Q: How does the starting design sit on its target, a BON domain-containing protein from Caldilineaceae?

Target: MNILPRKANYADAKIEAVAQQALATDPMIADPATFTISSRKGVIHIEGTVHRDEEQQRIETVVIAALQHMGLKYDRVANDLRVIHLAGTP

Starting antibody Fv: VH: DVKLVESGGGLVKLGGSLKLSCAASGFFFELQNMSWVRQTPEKRLELVAVIDADGDNKYYPDTVKGRFTISRDNAQNTLYLQMSSLKSEDTALYYCARDLGNDGGRFDYWGQGTTLTVSS VL: DVVMTQTPLSLPVSLGDQASISCRSSQSLVDSDGDNYLHWYLQKPGQSPKLLIYKGDQKLSGVPDRFSGSGSGTDFTLKISRVEAEDLGVYFCSQGQKESVTFGGGTKLEIK

Structure prediction before any mutation:
Amino acid sequence: MNILPRKANYADAKIEAVAQQALATDPMIADPATFTISSRKGVIHIEGTVHRDEEQQRIETVVIAALQHMGLKYDRVANDLRVIHLAGTP
Amino acid sequence: DVKLVESGGGLVKLGGSLKLSCAASGFFFELQNMSWVRQTPEKRLELVAVIDADGDNKYYPDTVKGRFTISRDNAQNTLYLQMSSLKSEDTALYYCARDLGNDGGRFDYWGQGTTLTVSS
Amino acid sequence: DVVMTQTPLSLPVSLGDQASISCRSSQSLVDSDGDNYLHWYLQKPGQSPKLLIYKGDQKLSGVPDRFSGSGSGTDFTLKISRVEAEDLGVYFCSQGQKESVTFGGGTKLEIK
């Protein structure tokens, strides 16, 4: 039994804002306009494309770390990013 | 950055009263459970009080129930502990801690603490 | 209340040694979701406690890879694969699954 009653409420708008800000300021994220972040009932959907393999993993890690830092709870991350390499890109 | 700063500690006589404050910044204070945890002179850690984000629900162990009141002001990002009927065993370093909700006392950030000394 | 028992009380090591710290609870810490509500903290000299590991084995961001947590139910272990000077201090376990949050008595990791 937990010490206090627990509500399963998620601050989806704050989750989205924090995630978007963290990604916009991350030096390893080249173009945040190629993907979207949304949250519904704490499920964080990351959809679209990135151009480097390391960005796919990085985006999820950055989002989770930012949410933990701000103390925002979430249910899970649904990472549906695809990597599409541009000519001359690793 | 997450920051928690406790204040209001001091020397108080047996049976006296004192109110502690904790100023919070760097996170959405109004969304977090918050706790007071104390460290005795013997260095033991003891939960003192828990309050949920809305301030609607509070928990106290039997050792302080009826004597201590936890409260919060979400507009000011401040946590409080009102202590009364103080006993010598209440002498401790009092920490404010961010409580990550449903994880049962997962305190990921702690302040530096403020000292309460209860003397005769 | 759930009693948390830590062993050893003091653990003298040389730098580079592996360290192993035990925490036992008087009741199972597994909740209905299968999670173990056991957390590990380090208090370095002159500092407040810092969370290292939550739910038995989950490391916080920024905690070095040399730390690991294991165990389930009533028996939990914190291991440090290669002790560094910055790892010295007092380690506490805690539980929060039952009616109250309770802490172990601490294990002091110190140089021989």
């Amino acid at each position: 039994m937990n010490i206090l009653p627990r509500k399963a409420n998620y601050a989806d708008a704050k989750i989205e804002a924090v995630a978007q800000q963290a990604l916009a300021t991350d030096p390893m994220i080249a173009d945040p306009a190629t993907f979207t972040i949304s949250s519904r009932k704490g499920v964080i959907h990351i959809e679209g494309t990135v151009h480097r393999d390391e960005e796919q993993q990085r985006i999820e890690t950055v989002v989770i770390a930012a949410l933990q830092h701000m103390g925002l709870k979430y249910d899970r991350v649904a990472n549906d990013l695809r990597v599409i390499h541009l000519a001359g890109t690793p | 950055d997450v920051k928690l700063v406790e204040s209001g500690g001091g020397l108080v006589k047996l049976g006296g009263s004192l109110k502690l404050s904790c100023a919070a910044s760097g996170f959405f204070f109004e969304l977090q459970n918050m706790s007071w945890v104390r460290q005795t002179p013997e260095k033991r850690l003891e939960l003192v009080a828990v309050i949920d984000a809305d301030g609607d629900n509070k928990y106290y162990p039997d050792t302080v129930k009826g004597r201590f009141t936890i409260s919060r002001d979400n507009a000011q990002n401040t946590l409080y502990l009102q202590m009364s009927s103080l006993k010598s065993e209440d002498t401790a370093l009092y920490y404010c801690a961010r409580d990550l909700g449903n994880d049962g006392g997962r305190f990921d950030y702690w302040g530096q603490g403020t000292t309460l000394t209860v003397s005769s | 209340d759930v009693v948390m028992t830590q062993t050893p009380l003091s653990l003298p090591v040389s730098l580079g040694d592996q360290a192993s710290i035990s925490c036992r609870s008087s009741q199972s810490l597994v909740d209905s979701d299968g999670d173990n509500y056991l957390h590990w903290y380090l208090q370095k000299p002159g500092q407040s406690p810092k969370l290292l590991i939550y739910k038995g084995d989950q490391k916080l961001s920024g905690v070095p890879d040399r730390f690991s947590g294991s165990g389930s139910g009533t028996d939990f272990t914190l291991k440090i694969s290669r002790v560094e000077a910055e790892d010295l201090g007092v380690y506490f376990c805690s539980q929060g699954q039952k009616e109250s949050v309770t802490f172990g008595g601490g294990t002091k990791l110190e140089i021989k």

A: Every structure and binding outcome here is a computed prediction, not a measurement. Antibody residues are marked HC (heavy chain) or LC (light chain) and numbered sequentially along each chain; unmarked residues are the target's.

CDR-H1 covers a patch around Met70, with HC Phe28 against Lys14, Val18, Met70 and Leu72. Nearby, HC Arg98 hydrogen-bonds to a helix end. CDR-H2, CDR-H3 and CDR-L3 hold the target's N-terminal stretch, where HC Asp54 pairs with Lys7.

Q: The first design combines HC L31P, D52N and L100G. HC Leu31 rests on Lys14, while HC Asp52 grazes Leu4 and HC Leu100 grazes Gly71. What happens?

A: It is a far poorer predicted binder, with no reliable placement on the target. Proline may distort CDR-H1, or glycine loosen CDR-H3, but no one mutation can be blamed.

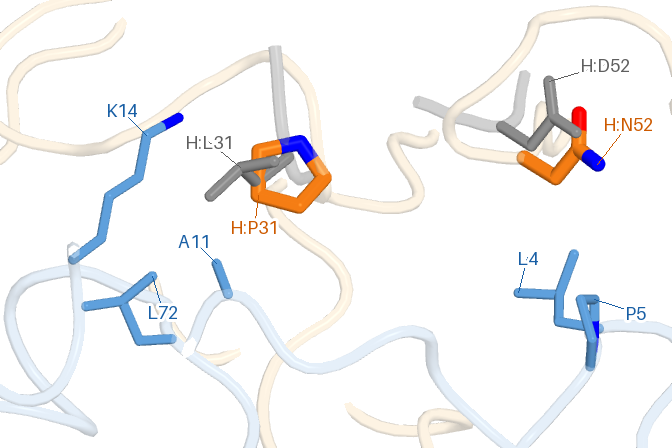
HC L31P and D52N near Leu4, Pro5 and Lys14, with old side chains gray, new ones orange and target residues blue. In every panel, a dashed line is a polar contact in that particular model; the description keeps to bonds found in a majority of the models.

Q: HC Asn102 in CDR-H3 lies against Arg6. What about N102G?

A: Predicted binding is essentially unchanged. Glycine only brushes Pro5 and Arg6, so the asparagine side chain probably adds little.

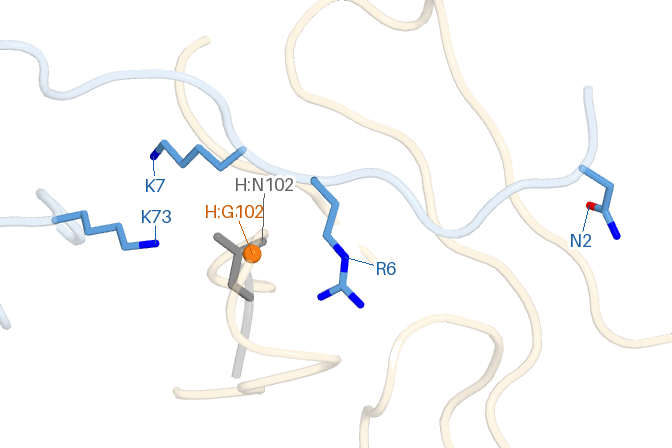
HC N102G beside Asn2, Arg6, Lys7 and Lys73.

Q: In CDR-L3, LC Gln97 makes a backbone hydrogen bond with Met1. And LC Q97L?

A: The calculation has no real preference. Leucine keeps no lasting contact, suggesting that this bond to the target's tip is dispensable.

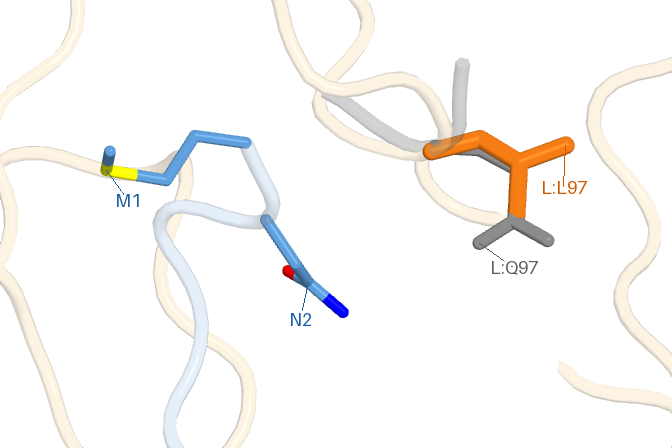
LC Q97L beside Met1 and Asn2.

Q: HC R98K changes the CDR-H3 arginine that bonds to the backbone of Gln68 and His69. How does it fare?

A: It is predicted to impair binding severely, and no dependable pose emerges. Lysine keeps the charge, but probably cannot span the helix-end carbonyls as arginine's broad guanidinium group can.

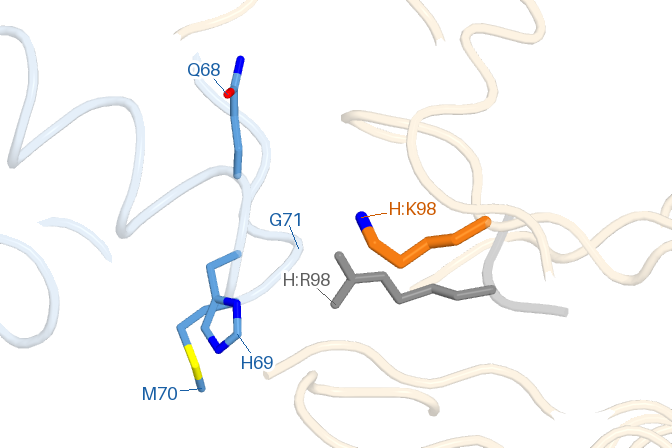
HC R98K beside Gln68, His69, Met70 and Gly71.

Q: HC Ala53 in CDR-H2 has no consistent partner. What does A53D do?

A: It is predicted to strengthen binding and becomes the parent. The aspartate forms a salt bridge with Lys7, and HC Val50 gains contact with Ile3. Extra negative charge beside the lysine likely helps secure this stretch.

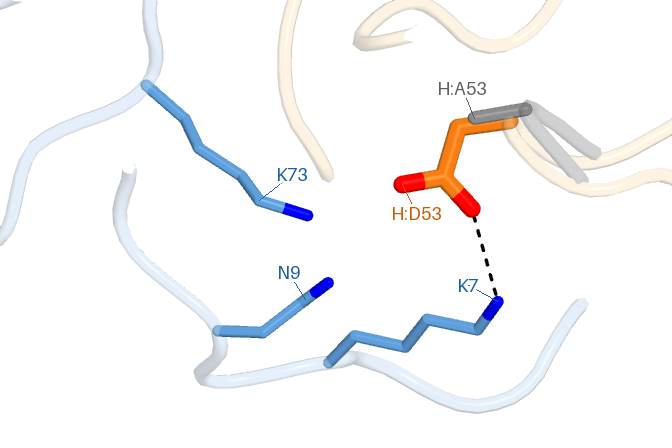
HC A53D beside Lys7, Asn9 and Lys73.

Q: Next is HC G104E, at a CDR-H3 glycine whose backbone hydrogen-bonds to Asn2.

A: Predicted binding holds level, so the parent stays. Glutamate forms a salt bridge with Arg6, perhaps only trading one polar interaction for another.

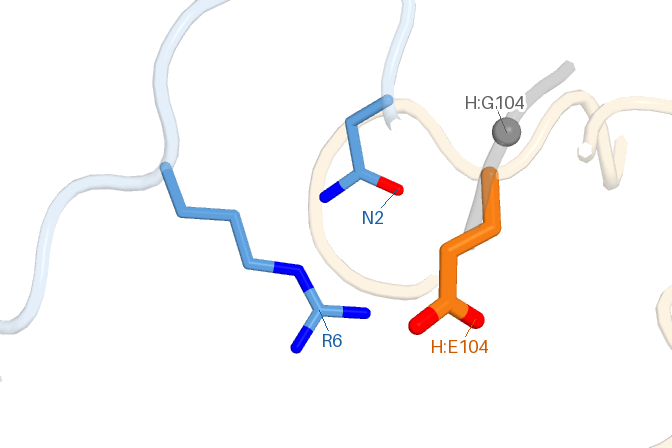
HC G104E beside Asn2 and Arg6.

Q: In this parent, HC Gln32 of CDR-H1 rests against Gly71. What comes of Q32Y?

A: A large predicted loss, with no trustworthy pose. The ring may be too bulky for such a close approach to the target's backbone.

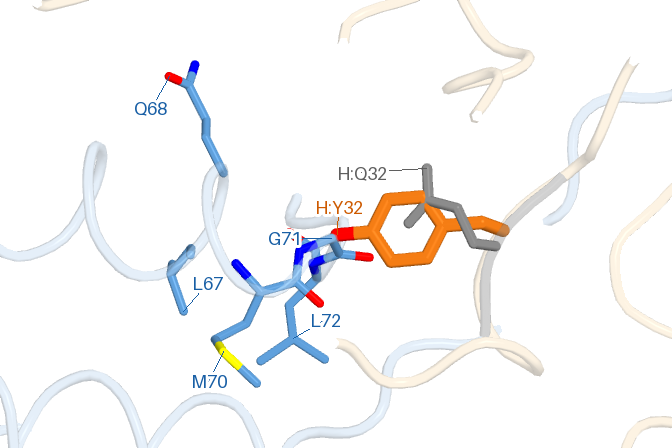
HC Q32Y, overlaid on the parent's pose, near Leu67, Gln68, Met70, Gly71 and Leu72.

Q: And HC Q32N, at that same contact with Gly71?

A: This is a better predicted binder and the new parent. Asparagine stays against Gly71 and hydrogen-bonds to its backbone, while framework HC Val2 gains contact with His69. The shorter amide seems to fit where glutamine is a little long and tyrosine too large.

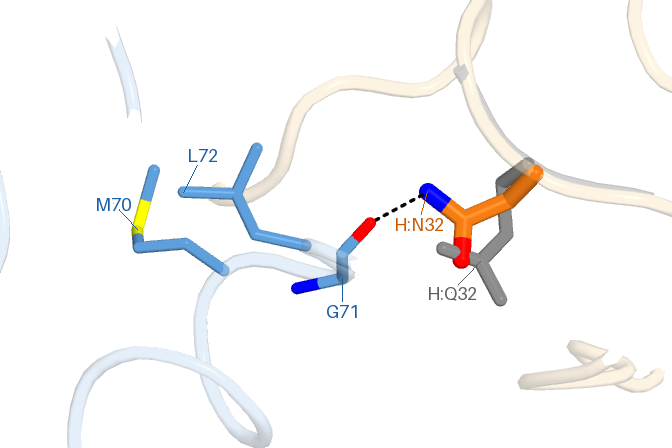
HC Q32N beside Met70, Gly71 and Leu72.

Q: HC Gly104 now has no stable contact. How does G104E do on this parent?

A: Again the prediction hardly moves. Glutamate lies against Asn2, and the salt bridge from LC Asp33 to Arg6 disappears. An acid here brings no net benefit in either setting.

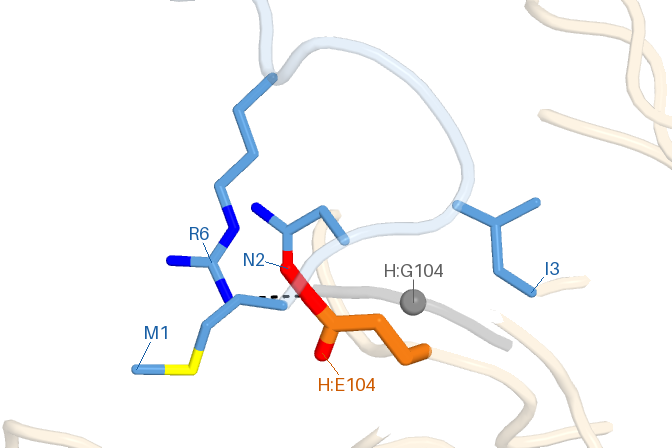
HC G104E near Met1, Asn2, Ile3 and Arg6.

Q: What about HC F28Q, D54E and N102D together? HC Phe28 covers its patch and bonds backbone to backbone with Met70, HC Asp54 pairs with Lys7, and HC Asn102 touches Arg6.

A: The design is strongly disfavored by the calculation, and the pose shifts. HC Gln28 only skims Lys14 and Leu72, and HC Glu54 has no lasting partner. HC Asp102 bonds to Tyr10 and the Arg6 backbone and touches Ala8, but lies near the like-charged Asp75. Losing the aromatic anchor is a plausible cause, though it is not isolated.

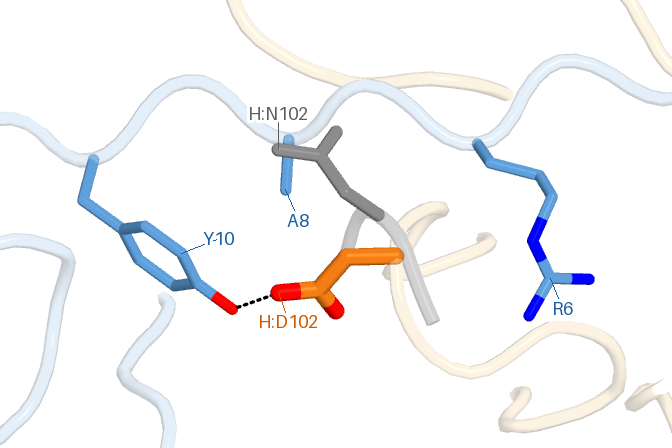
HC N102D near Arg6, Ala8 and Tyr10, with the parent overlaid on the new pose.

Q: Another design has HC F27W, N57V and Y59I. HC Phe27 sits on Met70, HC Asn57 on Pro5, and HC Tyr59 lightly meets Ile3 and Leu4. The result?

A: The set is predicted to weaken binding. Tryptophan still meets Met70, while both new CDR-H2 residues and HC Asn33 settle against Leu4. These contacts don't explain the loss, but they show that more nonpolar packing need not help.

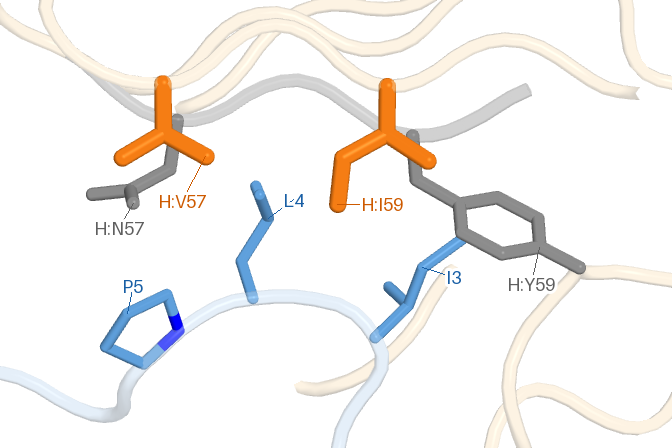
HC Y59I and N57V beside Ile3, Leu4 and Pro5.

Q: LC Gln97 now just grazes Met1. What does Q97F do?

A: It brings neither predicted gain nor loss. The ring only brushes Met1 and Asn2, probably finding little to bury, and LC Asp33 loses its bridge to Arg6.

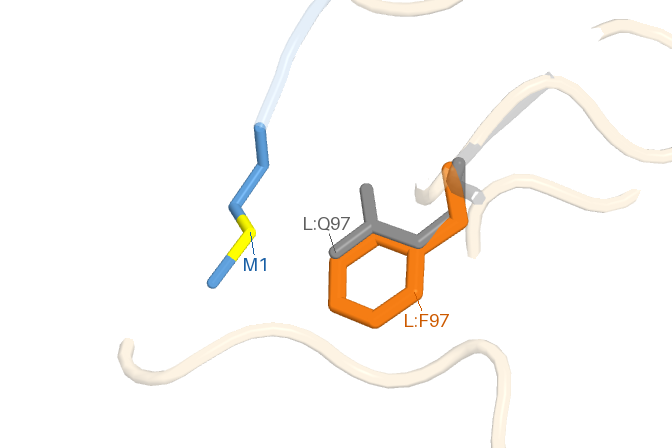
LC Q97F beside Met1.

Q: Consider HC D52Y, R98Y and D103T. HC Asp52 now pairs with Lys7, HC Arg98 holds the Gln68 and His69 backbone, and HC Asp103 has no regular partner.

A: This is a much poorer predicted binder, without a credible pose. Losing the arginine could be enough, given R98K, but the other mutations may contribute.

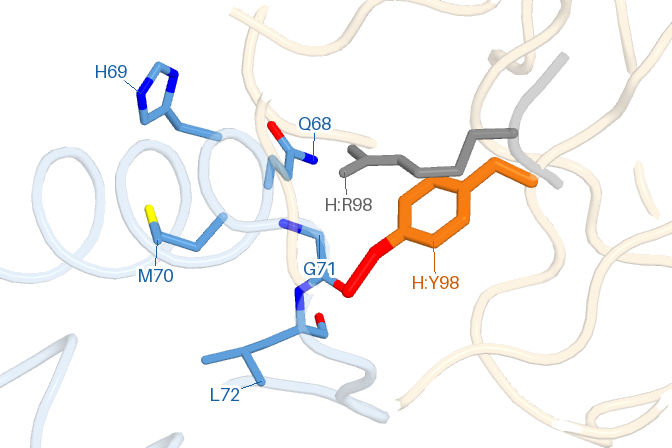
HC R98Y near Gln68, His69, Met70, Gly71 and Leu72.

Q: And HC D52N with LC D33K and Q97Y? The aspartates pair with Lys7 and Arg6 respectively, and the glutamine skims Met1.

A: Predicted binding is about the same. HC Asn52 lies on Leu4, LC Lys33 has no firm contact, and LC Tyr97 still skims Met1. HC Asp53 shifts from Lys7 to Arg6, and the contacts of HC Asn57 with Pro5 and LC Tyr37 with Arg6 vanish. New hydrogen bonds, from HC Asn32 to Arg6 and HC Asn33 to the Leu4 backbone, may compensate. This stretch seems able to settle in several ways.

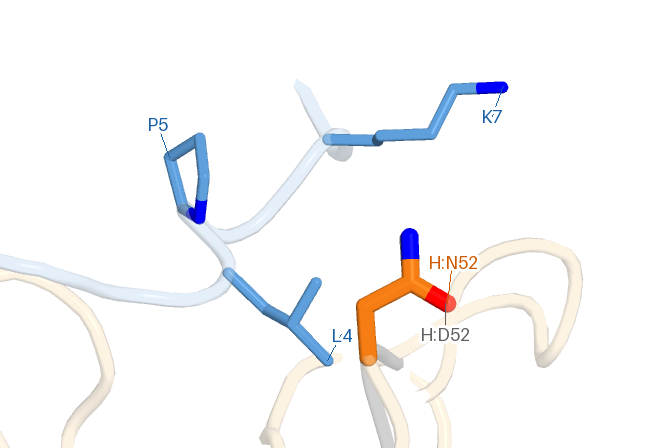
HC D52N beside Leu4, Pro5 and Lys7.

Q: LC Glu99 in CDR-L3 makes slight contact with Ile3. What about E99D?

A: The calculation is indifferent. The shorter acid is just as peripheral, and LC Asp33 again lets go of Arg6 at no apparent cost.

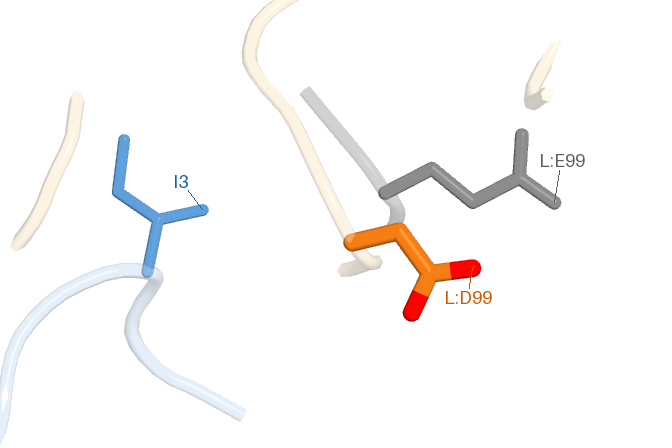
LC E99D beside Ile3.

Q: How does LC Q97L fare on this parent, where the glutamine brushes Met1?

A: Predicted binding stays put. Leucine grazes Met1 and Asn2, and the LC Asp33 bridge to Arg6 drops out. The position seems too marginal for its side chain to matter.

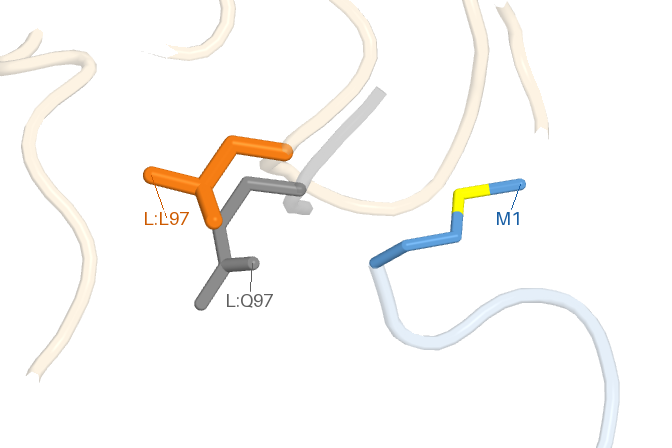
LC Q97L beside Met1.

Q: What of HC Y59K, L100F and Y109L? HC Tyr59 skims Ile3 and Leu4, HC Leu100 rests on Gln68 and Gly71, and HC Tyr109 grazes His69.

A: Together they are predicted to improve binding, and are kept. HC Phe100 retains Gln68 and Gly71 and reaches Leu72 and Lys73. HC Lys59 lies along Ile3, while HC Leu109 has no persistent contact. Elsewhere, HC Asn33 meets Leu4, HC Asp53 hydrogen-bonds to Asn9 and LC Leu60 meets Gln68, though HC Phe28 leaves Val18. The ring's wider coverage is a likely contributor, but no design tests it alone.

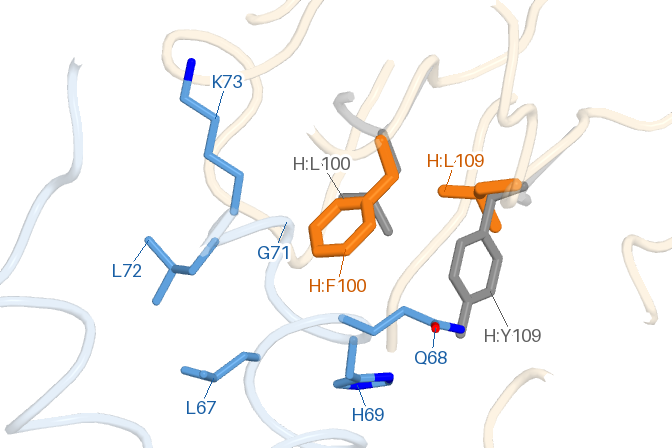
HC L100F and Y109L near Leu67, Gln68, His69, Gly71, Leu72 and Lys73.

Q: Which design is best overall?

A: That last one, carrying HC Q32N, A53D, Y59K, L100F and Y109L. It is a far better predicted binder than the start, with a confidently modelled interface.

Final design: VH: DVKLVESGGGLVKLGGSLKLSCAASGFFFELNNMSWVRQTPEKRLELVAVIDDDGDNKKYPDTVKGRFTISRDNAQNTLYLQMSSLKSEDTALYYCARDFGNDGGRFDLWGQGTTLTVSS VL: DVVMTQTPLSLPVSLGDQASISCRSSQSLVDSDGDNYLHWYLQKPGQSPKLLIYKGDQKLSGVPDRFSGSGSGTDFTLKISRVEAEDLGVYFCSQGQKESVTFGGGTKLEIK

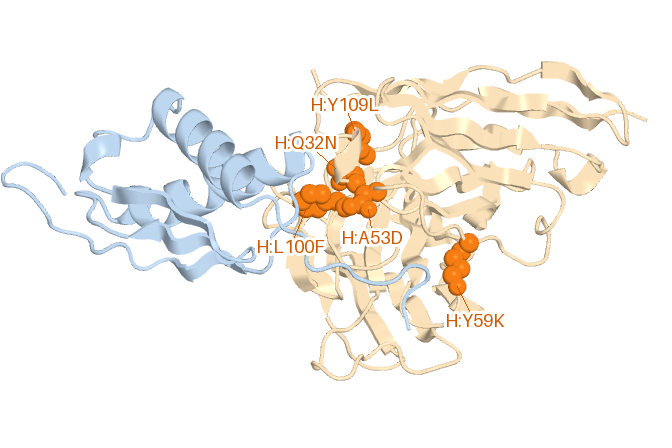
The final complex, with the target pale blue, the antibody pale orange and side chains that differ from the start as orange spheres.

Q: What does this target want from a binder?

A: The predictions favor a close fit around the helix end and loop from Gln68 to Lys73: arginine at HC 98 for the Gln68 and His69 backbone, and a short amide at HC 32 for Gly71. Phenylalanines at HC 27, 28 and 100 cover the surrounding surface, although their support comes only from combined mutations.

On the N-terminal stretch, they favor aspartate at HC 53, joining HC Asp52 and Asp54 around Lys7, with packing against Ile3 and Leu4. These pairings can rearrange, and changes at HC 104, LC 97 and LC 99 make little predicted difference.

They argue against replacing HC Arg98, even with lysine, and against a bulky ring at HC 32. More tentatively, they disfavor proline at HC 31, glycine at HC 100 and a polar residue at HC 28.